Client: The target is the bacterial hydrogenase 3 maturation endopeptidase HyCI.

Target sequence: MLEHLKLHLEGRVVVMGIGNTLRNDDGIGSLLVNRIKDKVPYIVYDAGANPENYLGKVIKDKPDNVVIIDAVDFGGKAGEFREWEEEGFETVNLFSTHNASLSLTINYLKNNLKADIIILIIQPQDIGFGDKLSPAVQEALDTLERWFYESTKKER

Starting binder: SEEDREKLLFFYRLLKTAVDENYDDESKESVRSFVIPQIKQFPEFAGIDDEKLDAAKLAKLIRDYLRRNDQ

This is the structural model for those sequences.
Amino acid sequence: MLEHLKLHLEGRVVVMGIGNTLRNDDGIGSLLVNRIKDKVPYIVYDAGANPENYLGKVIKDKPDNVVIIDAVDFGGKAGEFREWEEEGFETVNLFSTHNASLSLTINYLKNNLKADIIILIIQPQDIGFGDKLSPAVQEALDTLERWFYESTKKER
Amino acid sequence: SEEDREKLLFFYRLLKTAVDENYDDESKESVRSFVIPQIKQFPEFAGIDDEKLDAAKLAKLIRDYLRRNDQ
Repeated sequence: MLEHLKLHLEGRVVVMGIGNTLRNDDGIGSLLVNRIKDKVPYIVYDAGANPENYLGKVIKDKPDNVVIIDAVDFGGKAGEFREWEEEGFETVNLFSTHNASLSLTINYLKNNLKADIIILIIQPQDIGFGDKLSPAVQEALDTLERWFYESTKKER
Repeated sequence: SEEDREKLLFFYRLLKTAVDENYDDESKESVRSFVIPQIKQFPEFAGIDDEKLDAAKLAKLIRDYLRRNDQ
């Protein structure tokens, strides 16, 4: 589970959570990074709804790997999550019909870093106004929090 | 459109952050060179003289457009 992401948790790692916690499931990226920031050895940014405010900091960190966590409607089941590895600006296809901000964030980082960029996307159920996760997305949050913590326990 | 507004807000905030946080000249240029080709695809910005627009002026230009067209 998340095997490509696990391989990229090496060297200097930046993890950025994106999401609006006032939009129910859209907040999962922000919530997850706040849950793990004191449990992992990575540089962690809670970008909220405005990743563009953090991109300069990420570039200055000169990471080997960047992990972006966001809620994206990719047609999956609620709470389903996937990893996606960026391979080029022109081929970015994060179901772009509904997330221009994420696409721009990825493209800007690719223009300014040689780091690999991995995107962890979670399928939302409800992104209406509100401050709570749907049950399926809450379960994904709990699962991913445990996964990140356990990923820091290296096997030698 | 909503997507166009989302893009312009992203560009504005990216530029504004570079100015407000005193990015070095190379970093400000990286922001400018990312933003300018993309906003020139909007008819309202197609004729801008990009050699005379630093990051702060470009941010103001985008903000002023967004305020005139606030929905």

Consultant: Every structure and every verdict on binding here is computed, not measured.

Client: How does the binder fare with aspartate in place of Asn22, glutamine in place of both Ser27 and Leu53, and glycine in place of Ala56?

Consultant: The calculation favors this variant, so it becomes the parent, the design to build on. Ser27 makes no lasting contact, whereas the longer Gln27 hydrogen-bonds to the backbone of target Gly56. The other positions have no steady contact before or after, so that bond plausibly helps, though its effect is not isolated.

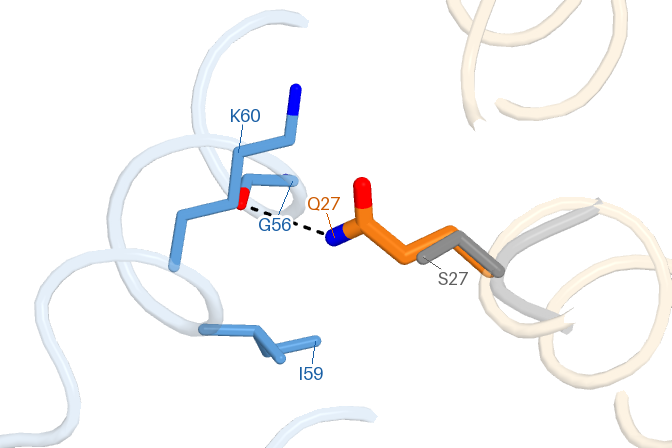
Glutamine in place of Ser27 near target Gly56, Ile59 and Lys60, with the old side chain gray, the new one orange and target residues blue. The close-ups each come from a single predicted structure, whose polar contacts are dashed; some don't hold up in repeat predictions, and the text doesn't count them.

Client: What about leucine in place of Phe11, serine in place of Leu15, glutamine in place of Tyr23 and tyrosine in place of Gln38?

Consultant: This set is favored and carried forward. Gln38 only grazes target Leu104, but Tyr38 rests against it and hydrogen-bonds to target Asn107, a pairing suited to a ring with a polar tip. Position 11 gives up target Leu104, position 23 loses its bond to target Gly56, and position 15 stays unengaged. Tyr38 may outweigh those losses, but the credit belongs to the set.

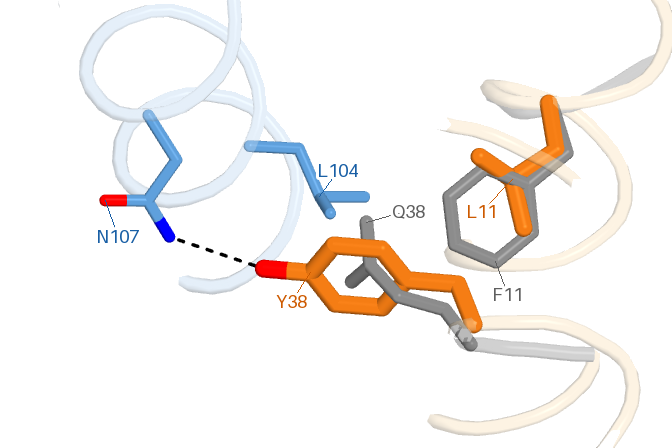
Tyrosine in place of Gln38 and leucine in place of Phe11, with target Leu104 and Asn107.

Client: And phenylalanine in place of Ser30?

Consultant: It is disfavored, and the parent stands. Ser30, on the binder's second helix, hydrogen-bonds to target Asn112. The ring instead lies against target Ile59, Tyr108 and Asn112, packing that apparently cannot repay the lost bond.

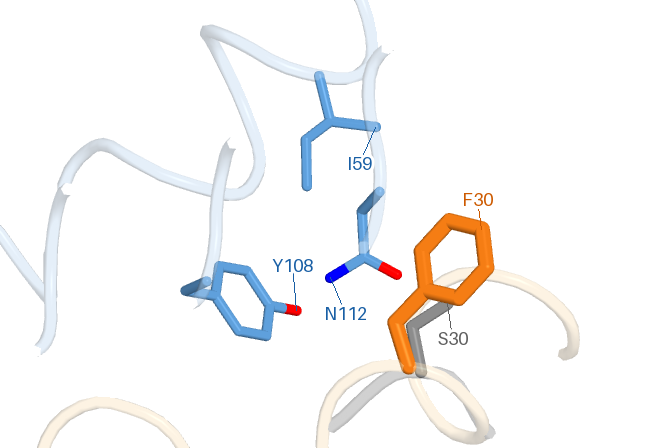
Phenylalanine in place of Ser30, with target Ile59, Tyr108 and Asn112.

Client: What does alanine in place of Glu6 do?

Consultant: The calculation is about neutral, so Glu6 stays. Although it meets target Ala100 and Ser101 in the starting design, it has no stable contact in this parent, and neither does alanine.

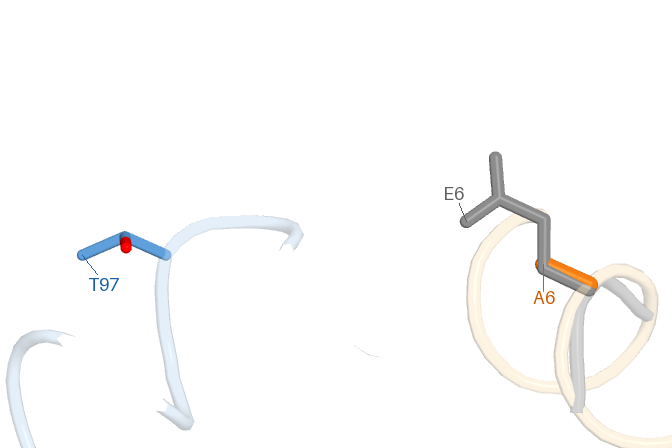
Alanine in place of Glu6, with target Thr97.

Client: How about isoleucine in place of Phe10, phenylalanine in place of Leu14, valine in place of Thr17 and histidine in place of Tyr38?

Consultant: They are strongly disfavored, with no reliable placement on the target. The parent's Phe10 nestles among target Glu52, Ser101, Leu104 and Thr105, its Leu14 meets target Tyr108, and its Thr17 hydrogen-bonds to target Asn53. Reshaping that first-helix face could hurt, as could losing Tyr38, but the effects are inseparable.

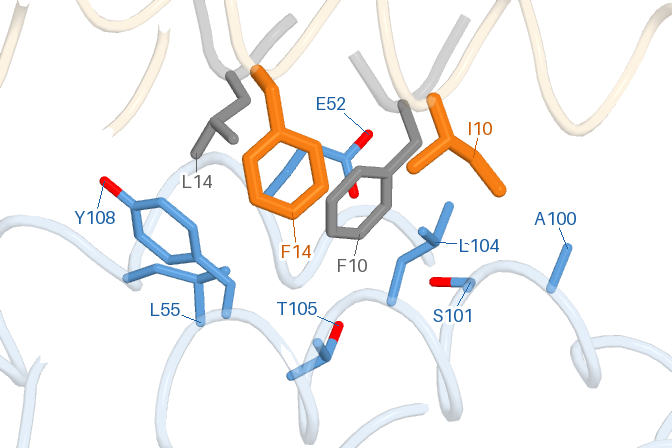
Isoleucine in place of Phe10 and phenylalanine in place of Leu14, near target Glu52, Leu104 and Tyr108.

Client: And isoleucine in place of Lys7?

Consultant: The calculation favors it, and Ile7 joins the parent. Lysine touches target Ala100 and Leu104, while isoleucine keeps only Leu104. A compact, uncharged side chain probably suits that nonpolar surface better.

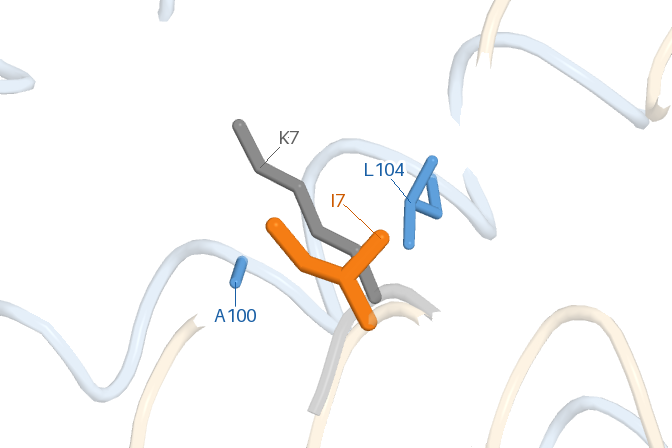
Isoleucine in place of Lys7, with target Ala100 and Leu104.

Client: What of aspartate in place of Glu3, valine in place of Leu9, methionine in place of Leu14 and glutamine in place of Phe34?

Consultant: This variant is heavily disfavored and yields no trustworthy complex. The parent's Glu3 and Leu9 only brush the target, whereas its Phe34 covers target Leu104, Asn107 and Tyr108. A polar amide there is a suspect, as is the substitution at Leu14.

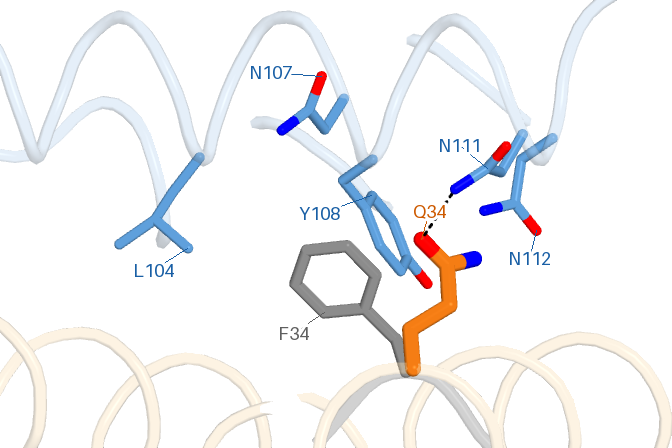
Glutamine in place of Phe34, near target Leu104, Asn107 and Tyr108.

Client: And leucine in place of Ile7, lysine in place of Arg13, and tyrosine in place of both Leu14 and Phe34?

Consultant: The calculation strongly disfavors them and cannot dock the binder convincingly. The parent's Arg13 forms a salt bridge with target Glu52. Lysine keeps the charge with less reach, and the tyrosines might crowd target Tyr108, but both explanations are conjecture.

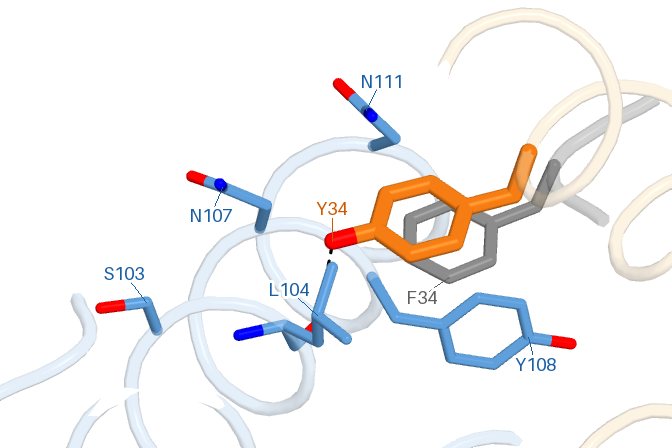
Tyrosine in place of Phe34, near target Leu104, Asn107 and Tyr108.

Client: What happens with glutamine in place of Glu3, methionine in place of Ile7, isoleucine in place of Val31 and tryptophan in place of Phe34?

Consultant: They are disfavored by a wide margin. Gln3 hydrogen-bonds to the backbone of target Ser96, Met7 retains target Leu104, and Trp34 adds contact with target Asn111 and a bond to Asn107. However, position 31 nearly loses target Tyr108, the bonds from binder Thr17 and Gln27 disappear, and so does a salt bridge from binder Glu21 to target Lys57. Extra bulk may be shifting the binder.

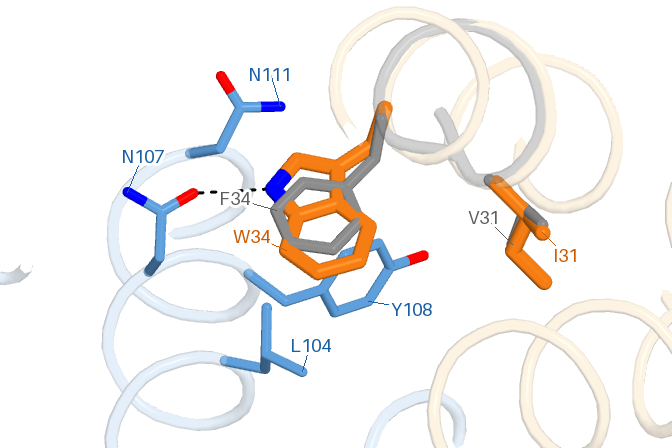
Tryptophan in place of Phe34 and isoleucine in place of Val31, with target Leu104, Asn107, Tyr108 and Asn111.

Client: How does isoleucine in place of Ser30 compare?

Consultant: It is disfavored. Isoleucine leans on target Tyr108 and Asn112, and binder Phe10 gains target Leu55, but the hydrogen bond to Asn112 is gone. As with phenylalanine, nonpolar bulk seems a poor exchange for a small hydroxyl.

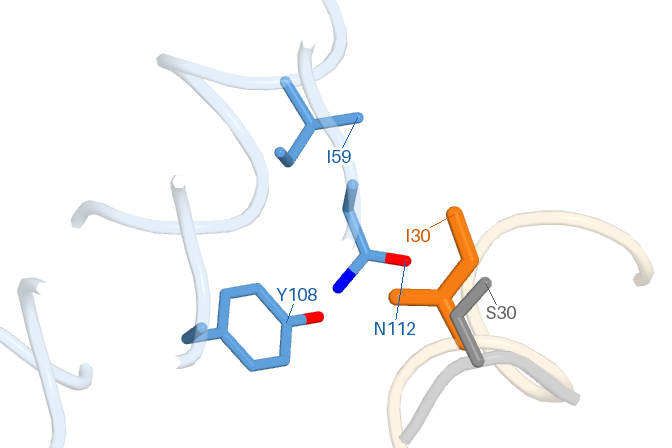
Isoleucine in place of Ser30, with target Ile59, Tyr108 and Asn112.

Client: And proline in place of Thr17?

Consultant: The calculation sharply disfavors it. The bond and packing with target Asn53 vanish, along with binder Glu21's salt bridge. Proline lacks both the hydroxyl and a backbone amide hydrogen, so it may also distort the first helix.

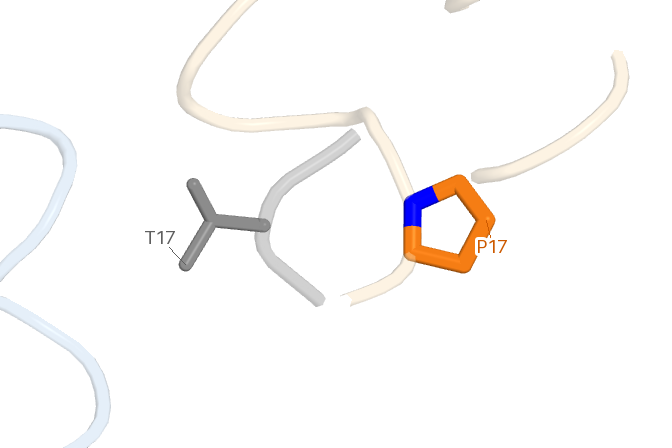
Proline in place of Thr17, with the old binder laid onto the new pose and no target residue close enough to draw.

Client: What about methionine in place of Phe34?

Consultant: It is strongly disfavored. Methionine still meets target Leu104, Asn107 and Tyr108, while binder Tyr38 slips off Leu104 and binder Ser30 gains contact with Tyr108. Those shifts hardly explain so large a drop, but a flat, rigid ring may fit better than a flexible chain.

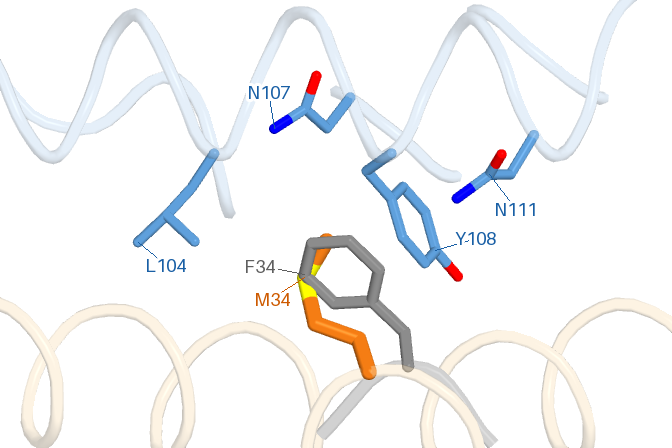
Methionine in place of Phe34, near target Leu104, Asn107 and Tyr108.

Client: And tryptophan in place of both Glu3 and Ile7, arginine in place of Phe10 and asparagine in place of Leu14?

Consultant: The calculation heavily disfavors this set, and no dependable structure emerges. Charged and polar groups replace side chains that cover target Leu104 and Tyr108, which is probably costly, though the large tryptophans could also interfere.

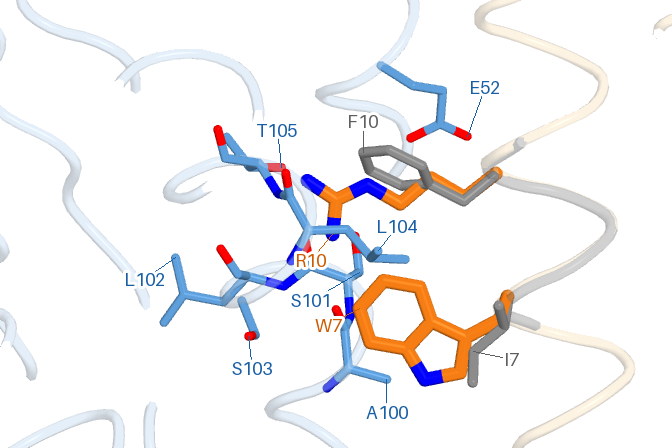
Arginine in place of Phe10 and tryptophan in place of Ile7, laid onto the parent's pose near target Glu52, Ala100 and Leu104.

Client: What does leucine in place of Phe10 do?

Consultant: It is disfavored by a large margin. Leucine keeps target Glu52, Ser101 and Leu104 but trades Thr105 for Ala100. Binder Ile7 also loses target Leu104, and binder Glu21 its salt bridge, suggesting that the ring helps seat the whole helix.

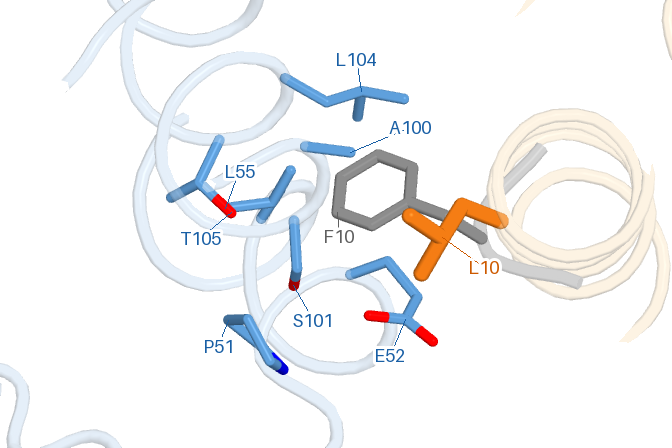
Leucine in place of Phe10, near target Glu52, Ala100, Ser101, Leu104 and Thr105.

Client: And proline in place of Asp70?

Consultant: The calculation has no real preference, so Asp70 remains. Neither residue engages the target from this terminal loop, and a new contact between binder Arg13 and target Asn50 brings no evident benefit.

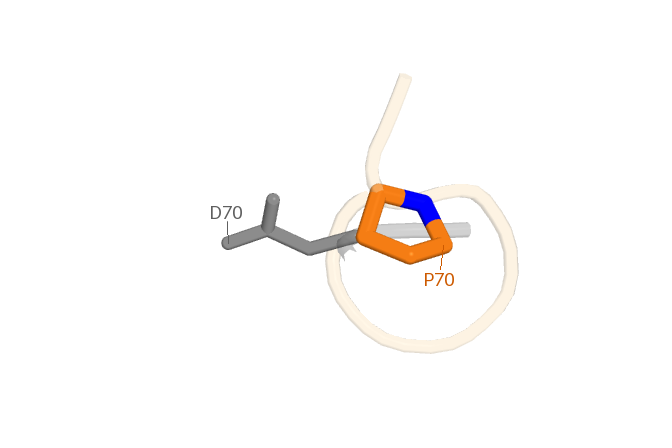
Proline in place of Asp70, with no target residue near enough to show.

Client: How about proline in place of Ala55?

Consultant: It is neither favored nor disfavored, and Ala55 is kept. Binder Arg13 again picks up target Asn50, but this third-helix position has no steady target contact either way.

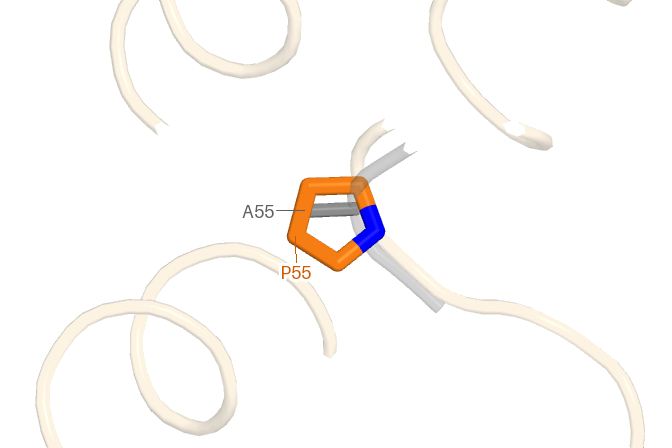
Proline in place of Ala55, with no target residue within drawing range.

Client: And isoleucine in place of Phe10, tyrosine in place of Arg13, phenylalanine in place of Leu14 and proline in place of Ser30?

Consultant: The variant is strongly disfavored, and its position on the target is uncertain. It removes the groups that bond to target Glu52 and Asn112, alters those covering Leu104 and Tyr108, and puts proline in a helix. Any of these could contribute.

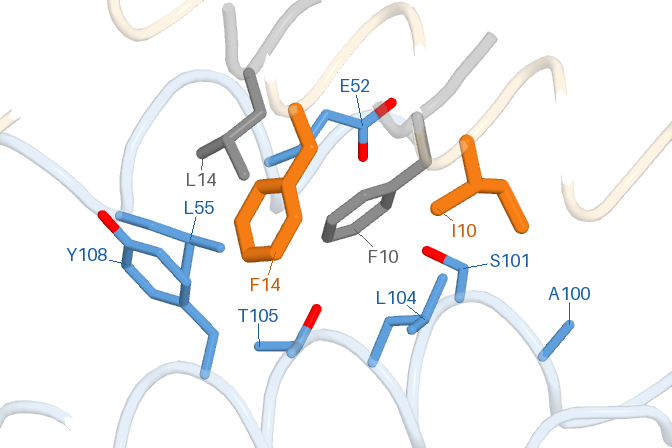
Isoleucine in place of Phe10 and phenylalanine in place of Leu14, near target Glu52, Leu104 and Tyr108.

Client: Which design comes out best overall?

Consultant: The parent carrying Ile7, Leu11, Ser15, Asp22, Gln23, Gln27, Tyr38, Gln53 and Gly56. The calculation strongly favors it over the start and predicts its interface with confidence.

Final binder: SEEDREILLFLYRLSKTAVDEDQDDEQKESVRSFVIPYIKQFPEFAGIDDEKQDAGKLAKLIRDYLRRNDQ

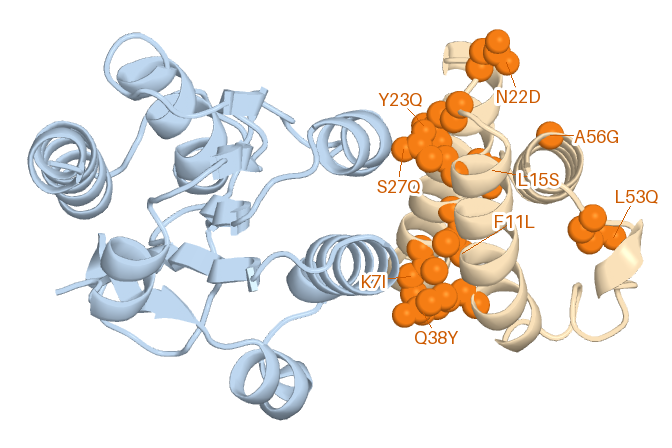
The final complex, with the target pale blue, the binder pale orange and side chains that differ from the start as orange spheres.

Client: So what does this target want from a binder?

Consultant: The predictions favor nonpolar cover for target Leu104 and Tyr108. Binder Phe10 and Phe34 appear central, supported by aliphatic Ile7, Leu14 and Val31 and by Tyr38, which also bonds to target Asn107. Around them, the favored design pairs binder Arg13 and Glu21 with the opposite charges of target Glu52 and Lys57. Binder Thr17, Gln27 and Ser30 hydrogen-bond to target Asn53, the Gly56 backbone and Asn112, respectively.

Single substitutions argue against leucine at binder position 10, methionine at 34, proline at 17, nonpolar bulk at 30 and a return to lysine at 7. The case for Arg13, Leu14, Gln27, Val31 and Tyr38 is less certain because they change only in groups, and Glu21 is never varied. Overall, the calculation favors preserving the central rings and surrounding polar bonds over adding contacts at their expense.